Designing a minibinder for a CBS domain-containing protein

The target is a CBS domain-containing protein from Alphaproteobacteria.

Target sequence: MSLKEDYEMRVSECMSRQVRTVSPEQSLQDAARVMLDEDIGALVVGSEQDVAGILTDRDIAVRAVAMGRGPDAKVSEVMSAGDIVVAYDDQDLDEVAVMMADRKVRRVPVLERASGRLAGVLSLGDLARTDSDTAEVAVAGVSEAGGEHSQSSDGASGQAM

Starting binder, the first parent: SEEQRRARAKLKEEYELYSGIMDLAIKNLKADVKDVEDPEYKRDLKELIDILEAMKETYKKRFEEIDQ

Predicted starting complex, target first:
Amino acid sequence: MSLKEDYEMRVSECMSRQVRTVSPEQSLQDAARVMLDEDIGALVVGSEQDVAGILTDRDIAVRAVAMGRGPDAKVSEVMSAGDIVVAYDDQDLDEVAVMMADRKVRRVPVLERASGRLAGVLSLGDLARTDSDTAEVAVAGVSEAGGEHSQSSDGASGQAM
Amino acid sequence: SEEQRRARAKLKEEYELYSGIMDLAIKNLKADVKDVEDPEYKRDLKELIDILEAMKETYKKRFEEIDQ
Repeated sequence: MSLKEDYEMRVSECMSRQVRTVSPEQSLQDAARVMLDEDIGALVVGSEQDVAGILTDRDIAVRAVAMGRGPDAKVSEVMSAGDIVVAYDDQDLDEVAVMMADRKVRRVPVLERASGRLAGVLSLGDLARTDSDTAEVAVAGVSEAGGEHSQSSDGASGQAM
Repeated sequence: SEEQRRARAKLKEEYELYSGIMDLAIKNLKADVKDVEDPEYKRDLKELIDILEAMKETYKKRFEEIDQ
């Protein structure tokens, strides 16, 4: 039996809980405004009860601007669909980190396993702050770990989450 | 005329919104490049940055031509 307090971090201990969501029926203008005003590069599409996907600044640039879709187009026309990768709140953080590296994703929605409801978002920034060496987690404390400044792709959203 | 003023304002609003999103995407991709160790993924990100920067310049030129 391991009794070290930092030996296995769960996703729920490191994830950002304040996620921004948009409806698939909302306009790209609405979604882009949220991203710009809050300096965040990704939104969870759907609701707390039904996660449909993720919309990123990259999606808008490539799938709307480059393709001539105006800001009145809907989020559902542009969002990343299929192949969405999620994590669960009760998973070990290291397990999810390996999966994120393998799937080459910077962030995943986190669901509560029992209900399937959106519980948060886990980002590469969250992982970097926590480190797989659990000793740093025990020292740093969650409240201080929220301070990735402006440089990560999800730094603003990770801090707000 | 008021019609011209409204049309120009709408075009400017769209330009600022989408230009801002391209800037945000480029900034976030550059941050990803610094953190990524996988050489194939890093190369893909750099290529996308180049594409977005080129798109941004083309988009700017089109807006400037129309805004006259």

All structures and binding effects described here are predicted by computer, not measured.

Trial 1. What do the binder substitutions L24->Y and K27->L do?

Prediction: The binder is far less likely to bind, by the model, and cannot be placed reliably. In the parent, L24 rests against target M35, L36 and D57, while K27 pairs with target D39. Tyrosine adds bulk and leucine cannot form that salt bridge, so either could contribute.

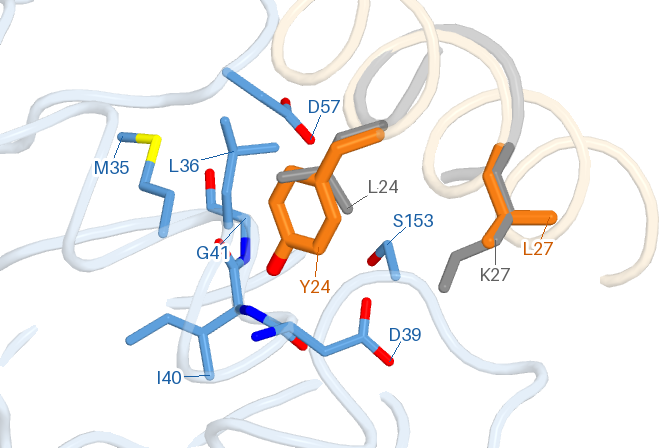
L24->Y and K27->L overlaid on the parent's pose near target M35, L36, D39 and D57, with old side chains gray, new ones orange and target residues blue. Here and below, any dashes link polar atoms that lie close in one sampled model; only those that persist from model to model count as bonds in the text.

Trial 2. How do E14->K and A31->G fare?

Prediction: They are predicted to impair binding greatly. Position 14 still touches target P71, and 31 has no lasting contact. Binder Y18 loses its packing against target G70, while binder Y41 reaches target V139. These small changes explain little, though glycine may destabilize the first helix.

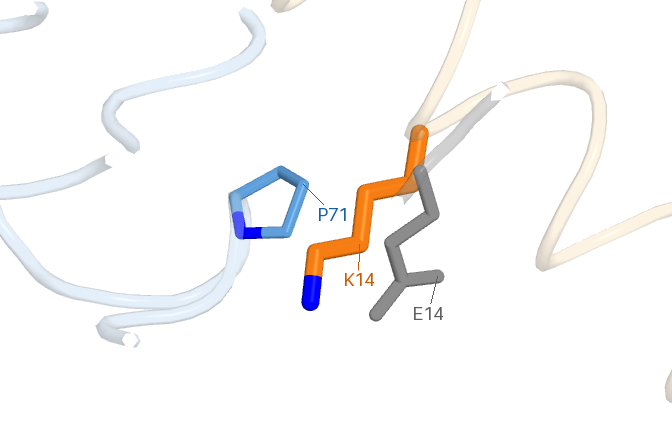
E14->K beside target P71.

Trial 3. What follows from L29->A and E65->A?

Prediction: Binding becomes more likely, by the model, and this design is the new parent. Alanine at 29 only grazes target R58, where leucine packed, and 65 lies outside the interface. Binder Y41 gains target L124 and V139, and binder M55 gains target A61. The smaller side chain may let the second helix settle closer.

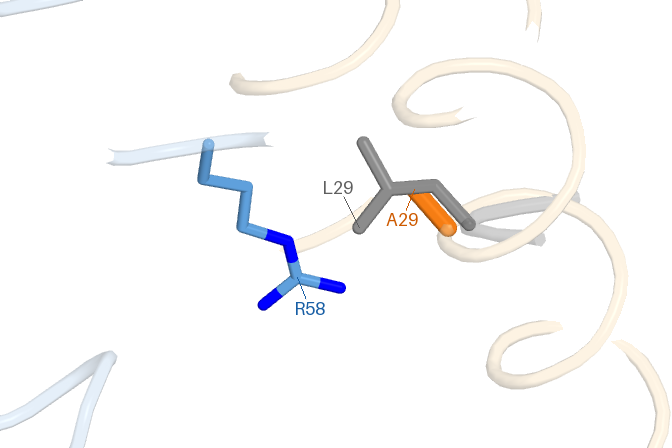
L29->A beside target R58, with the old binder overlaid on the new pose.

Trial 4. What about L17->M, D38->E and Y59->F?

Prediction: These are predicted to impair binding, so the parent stays. M17 keeps target Q29 and A32 but loses P71, and F59 loses target V65. Loop position 38 hardly reaches the target either way, so the lost nonpolar packing seems the likelier cause.

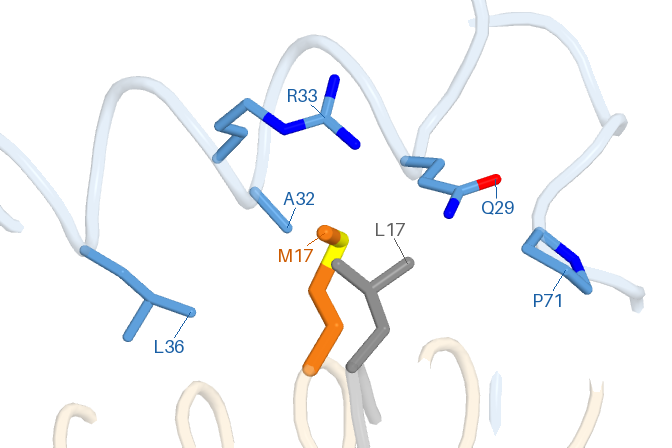
L17->M near target Q29, A32 and P71.

Trial 5. What happens with L17->Q, Y41->K and M55->I?

Prediction: By the model, binding is much less likely, and no dependable pose emerges. Glutamine puts a polar group where leucine met target A32 and P71. Lysine replaces a tyrosine that hydrogen-bonded to target R106, and branched isoleucine replaces a flexible chain against target A61 and A66. Any of these could matter.

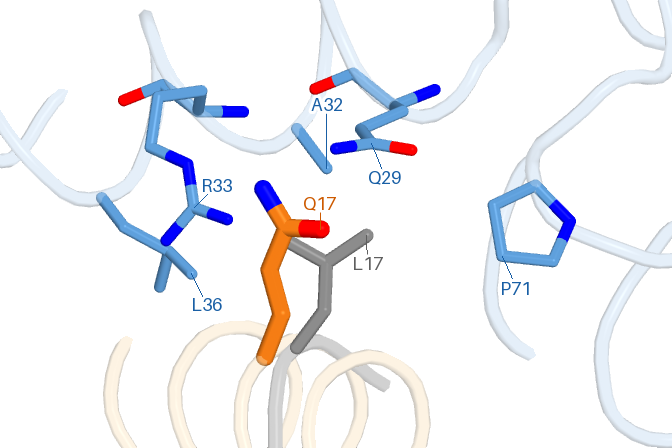
L17->Q overlaid on the parent's pose near target Q29, A32 and P71.

Trial 6. How does the binder respond to E13->I, E14->D, L17->V and E37->K?

Prediction: It is less likely to bind, by the model. D14 keeps target P71, while I13 and K37 make only glancing contacts. V17 retains target Q29 but loses A32 and P71, suggesting that valine is too short to span this patch.

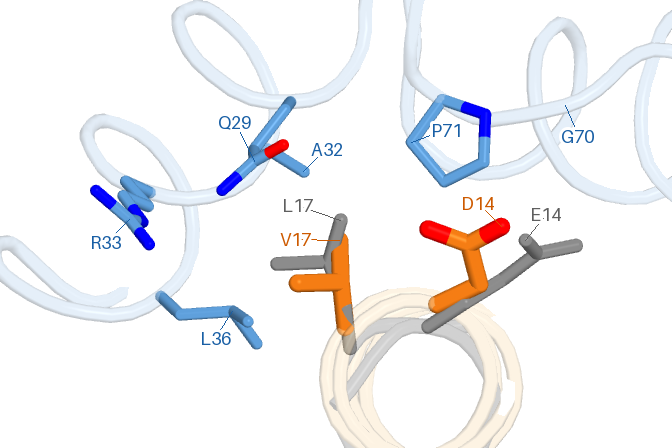
L17->V and E14->D near target Q29, A32 and P71.

Trial 7. What comes of E13->H, E14->N, A25->L and E40->D?

Prediction: The set is predicted to impair binding severely, leaving the pose uncertain. Binder A25 sits directly against target D57, so leucine may crowd that charged side chain, though its effect cannot be separated from the other three.

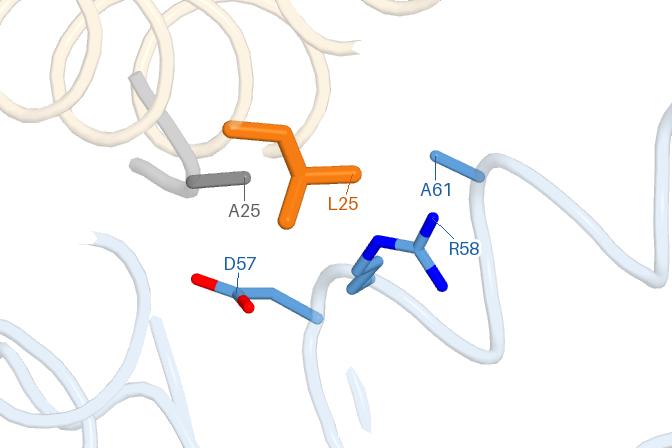
A25->L near target D57, R58 and A61.

Trial 8. What is the effect of L17->I and A29->I?

Prediction: The model makes this variant far less likely to bind. Like valine, I17 loses target A32 and P71, perhaps because it branches near the backbone. I29 restores packing against target R58, but the second helix loses target L124 and A61, partly reversing trial 3.

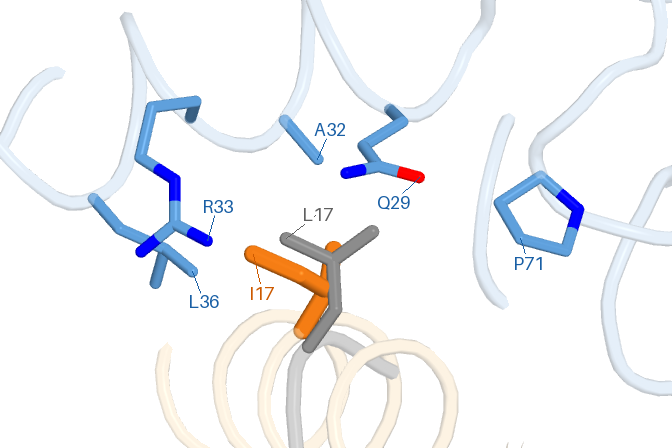
L17->I near target Q29, A32 and P71.

Trial 9. Where do G20->K, I21->L and E37->Q lead?

Prediction: A large impairment of binding is predicted. K20 now leans on target L36, L21 loses that same residue, and Q37 makes no lasting contact. Binder D32 also loses its salt bridge to target R58. The altered shape around target L36 may disturb how the helix sits.

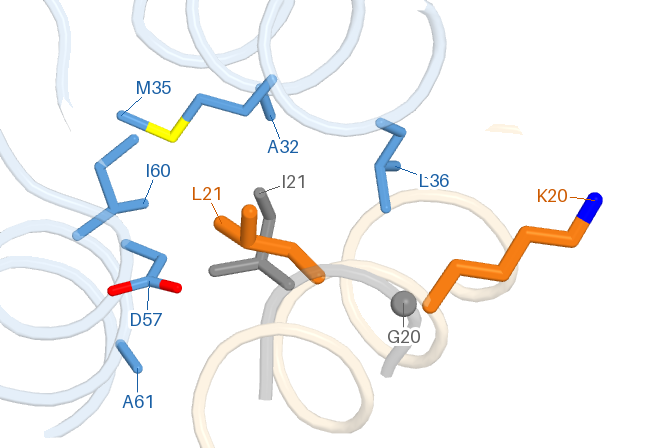
I21->L and G20->K near target A32, M35, L36, D57 and I60.

Trial 10. What do E13->K, L17->F and E40->Y bring?

Prediction: They make binding far less likely, by the model. K13 and Y40 have little or no contact, while F17 reaches further, adding target L28 and I60. However, the binder shifts, and its Y18 loses packing against target G70 and P71 and a hydrogen bond to the G70 backbone. One ring may gain its contacts at its neighbor's expense.

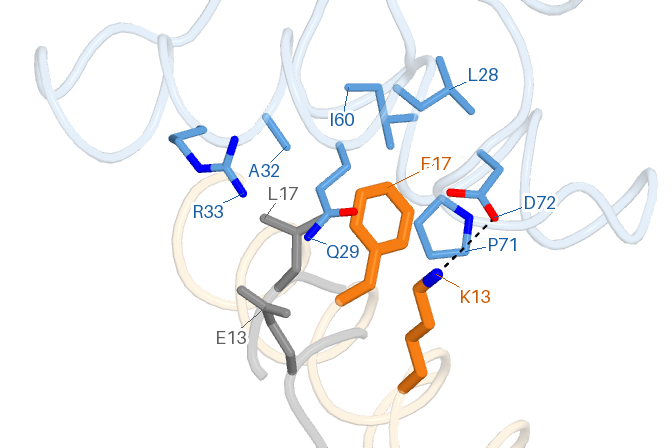
L17->F and E13->K near target L28, Q29, A32, I60 and P71.

Trial 11. What if L17->Q is paired with G20->K?

Prediction: The pair is predicted to impair binding sharply, and gives no trustworthy pose. Both bring polar groups toward the nonpolar surface of target A32, L36 and P71, where burying them may be costly.

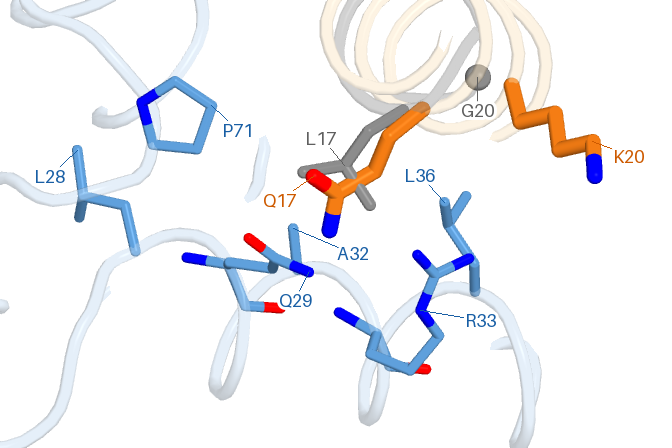
L17->Q and G20->K overlaid on the parent's pose near target A32, L36 and P71.

Trial 12. How do Y15->F, M22->L, A31->E and I49->E fare?

Prediction: They are predicted to improve binding, and all pass into the new parent. Only L22 touches the target, adding A61 to its contact with V65, a nonpolar pair suited to leucine. The pose shifts: binder D44 and E47 form salt bridges with target R106 and R58, respectively, and binder I51 meets target V62. These gains may outweigh contacts lost by binder D32 and Y41, but no single substitution can be credited.

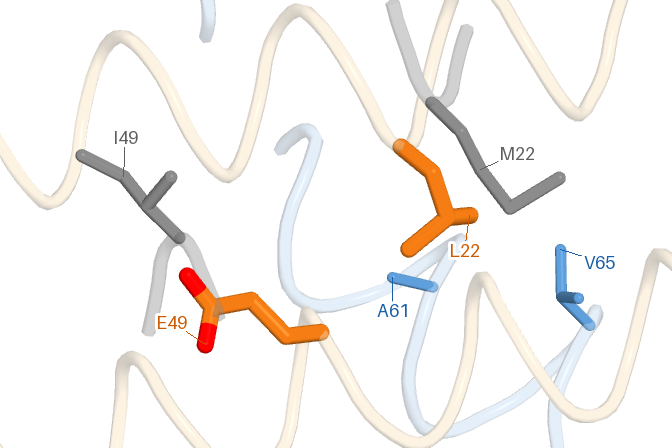
M22->L and I49->E, with target A61 and V65.

Trial 13. What happens with V33->A, V36->P and K46->Q?

Prediction: This design is more likely to bind, by the model, and becomes the parent. None of these positions holds a target contact, but the binder moves and its D32 gains a hydrogen bond to the backbone of target G125. The effect may be indirect, with alanine and proline reshaping the loop between the helices.

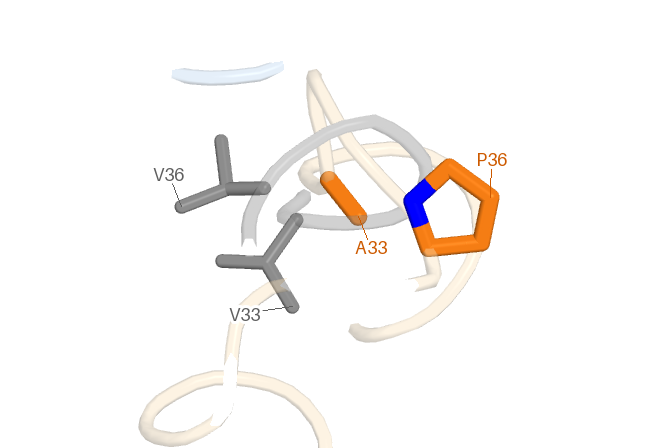
V33->A and V36->P, with no target residue near enough to draw.

Trial 14. What follows from E13->A, I21->F, L24->Y and K34->R?

Prediction: Impaired binding is predicted, and the parent stays. Y24 gains hydrogen bonds to target D39 and the I40 backbone, and R34 trades a salt bridge with target D131 for one with E136. However, the salt bridges from binder E13 to target R33 and binder K27 to target D39 disappear. F21 keeps its partners, but binder L17 loses target A32 and binder Y18 loses target I60, suggesting that the larger rings displace the helix.

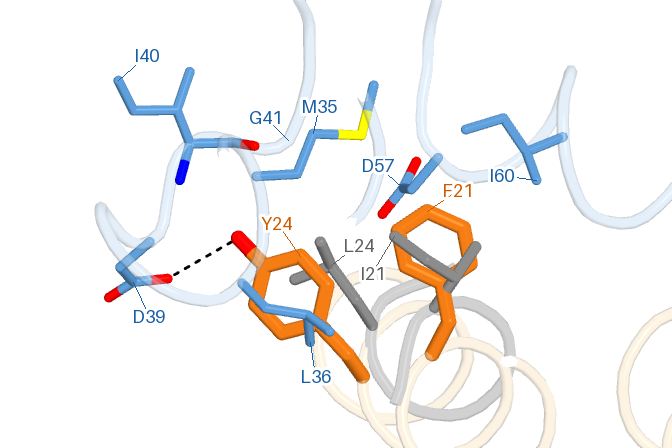
I21->F and L24->Y near target M35, L36, D39, I40 and I60.

Trial 15. What about I21->T and K27->V?

Prediction: Binding is about as likely as before, by the model, and the parent is kept. T21 retains target D57 and I60 but loses A32, M35 and L36, while V27 gives up the salt bridge to target D39. The contacts do not explain why these losses are tolerated.

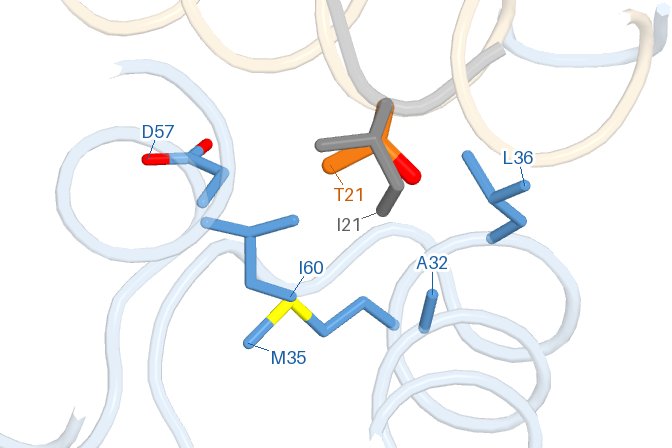
I21->T near target A32, M35, L36, D57 and I60.

Trial 16. What do E14->R, L17->Y and M55->F do?

Prediction: They are predicted to impair binding greatly, with no reliable placement of the binder. All three enlarge side chains already touching the target, at P71 for binder positions 14 and 17 and at V65 for binder position 55. Crowding is a plausible cause.

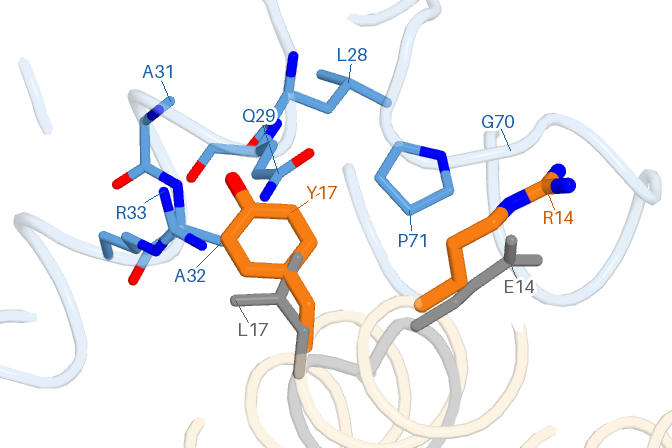
L17->Y and E14->R overlaid on the parent's pose near target Q29, A32 and P71.

Trial 17. What comes of L17->R, N28->S and E47->L?

Prediction: These are predicted to leave binding essentially unchanged, so the parent stays. S28 preserves the hydrogen bond to target D57. R17 keeps target A32 but loses Q29 and P71 and lies against the similarly charged R33, while L47 loses the salt bridge to target R58. Why this costs so little is unclear from the contacts.

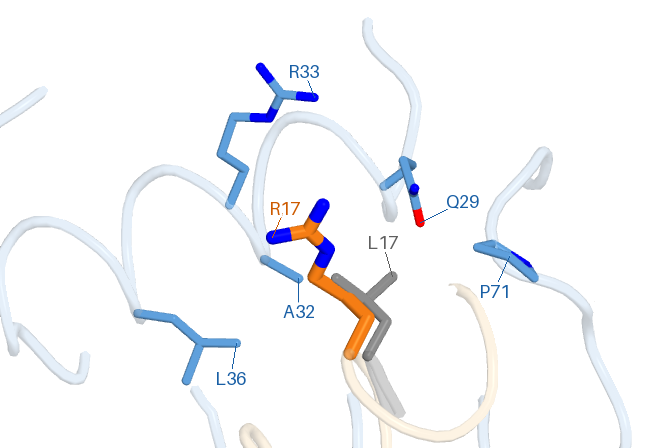
L17->R near target Q29, A32, R33 and P71.

The best design comes from trial 13 and is far more likely to bind than the starting binder, by the model. It carries Y15->F, M22->L, L29->A, A31->E, V33->A, V36->P, K46->Q, I49->E and E65->A.

Final sequence: SEEQRRARAKLKEEFELYSGILDLAIKNAKEDAKDPEDPEYKRDLQELEDILEAMKETYKKRFEAIDQ

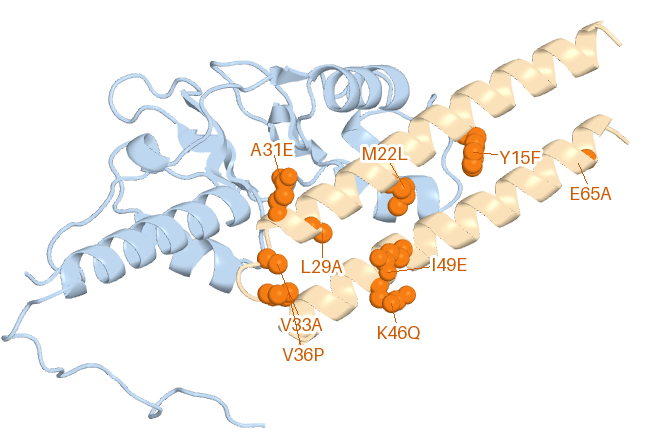
The final complex, with the target pale blue, the binder pale orange and side chains that differ from the start as orange spheres.

The predictions favor a first helix with medium-sized nonpolar side chains at binder positions 17, 21, 22 and 24, covering target A32, M35, L36, I60, A61, V65 and P71. Binder Y18, never substituted, adds packing and hydrogen bonds to the backbone of target R69 and G70. Near target D57 and R58, the favored binder has alanines at 25 and 29 and a hydrogen-bonding residue at 28. Around this core, binder E13, D32, D44 and E47 offer acidic groups to the target's arginines, binder K34 pairs with target D131, and binder I51 and M55 cover the patch around target V65.

The predictions argue against aromatic rings at binder positions 17, 21 and 24, extra bulk at 20, 25 and 29, and valine, isoleucine, methionine or glutamine at 17. Designs with binder R17, T21 or V27 hold level, so not every contact appears essential. Because every trial combines substitutions, these preferences for individual positions remain inferences.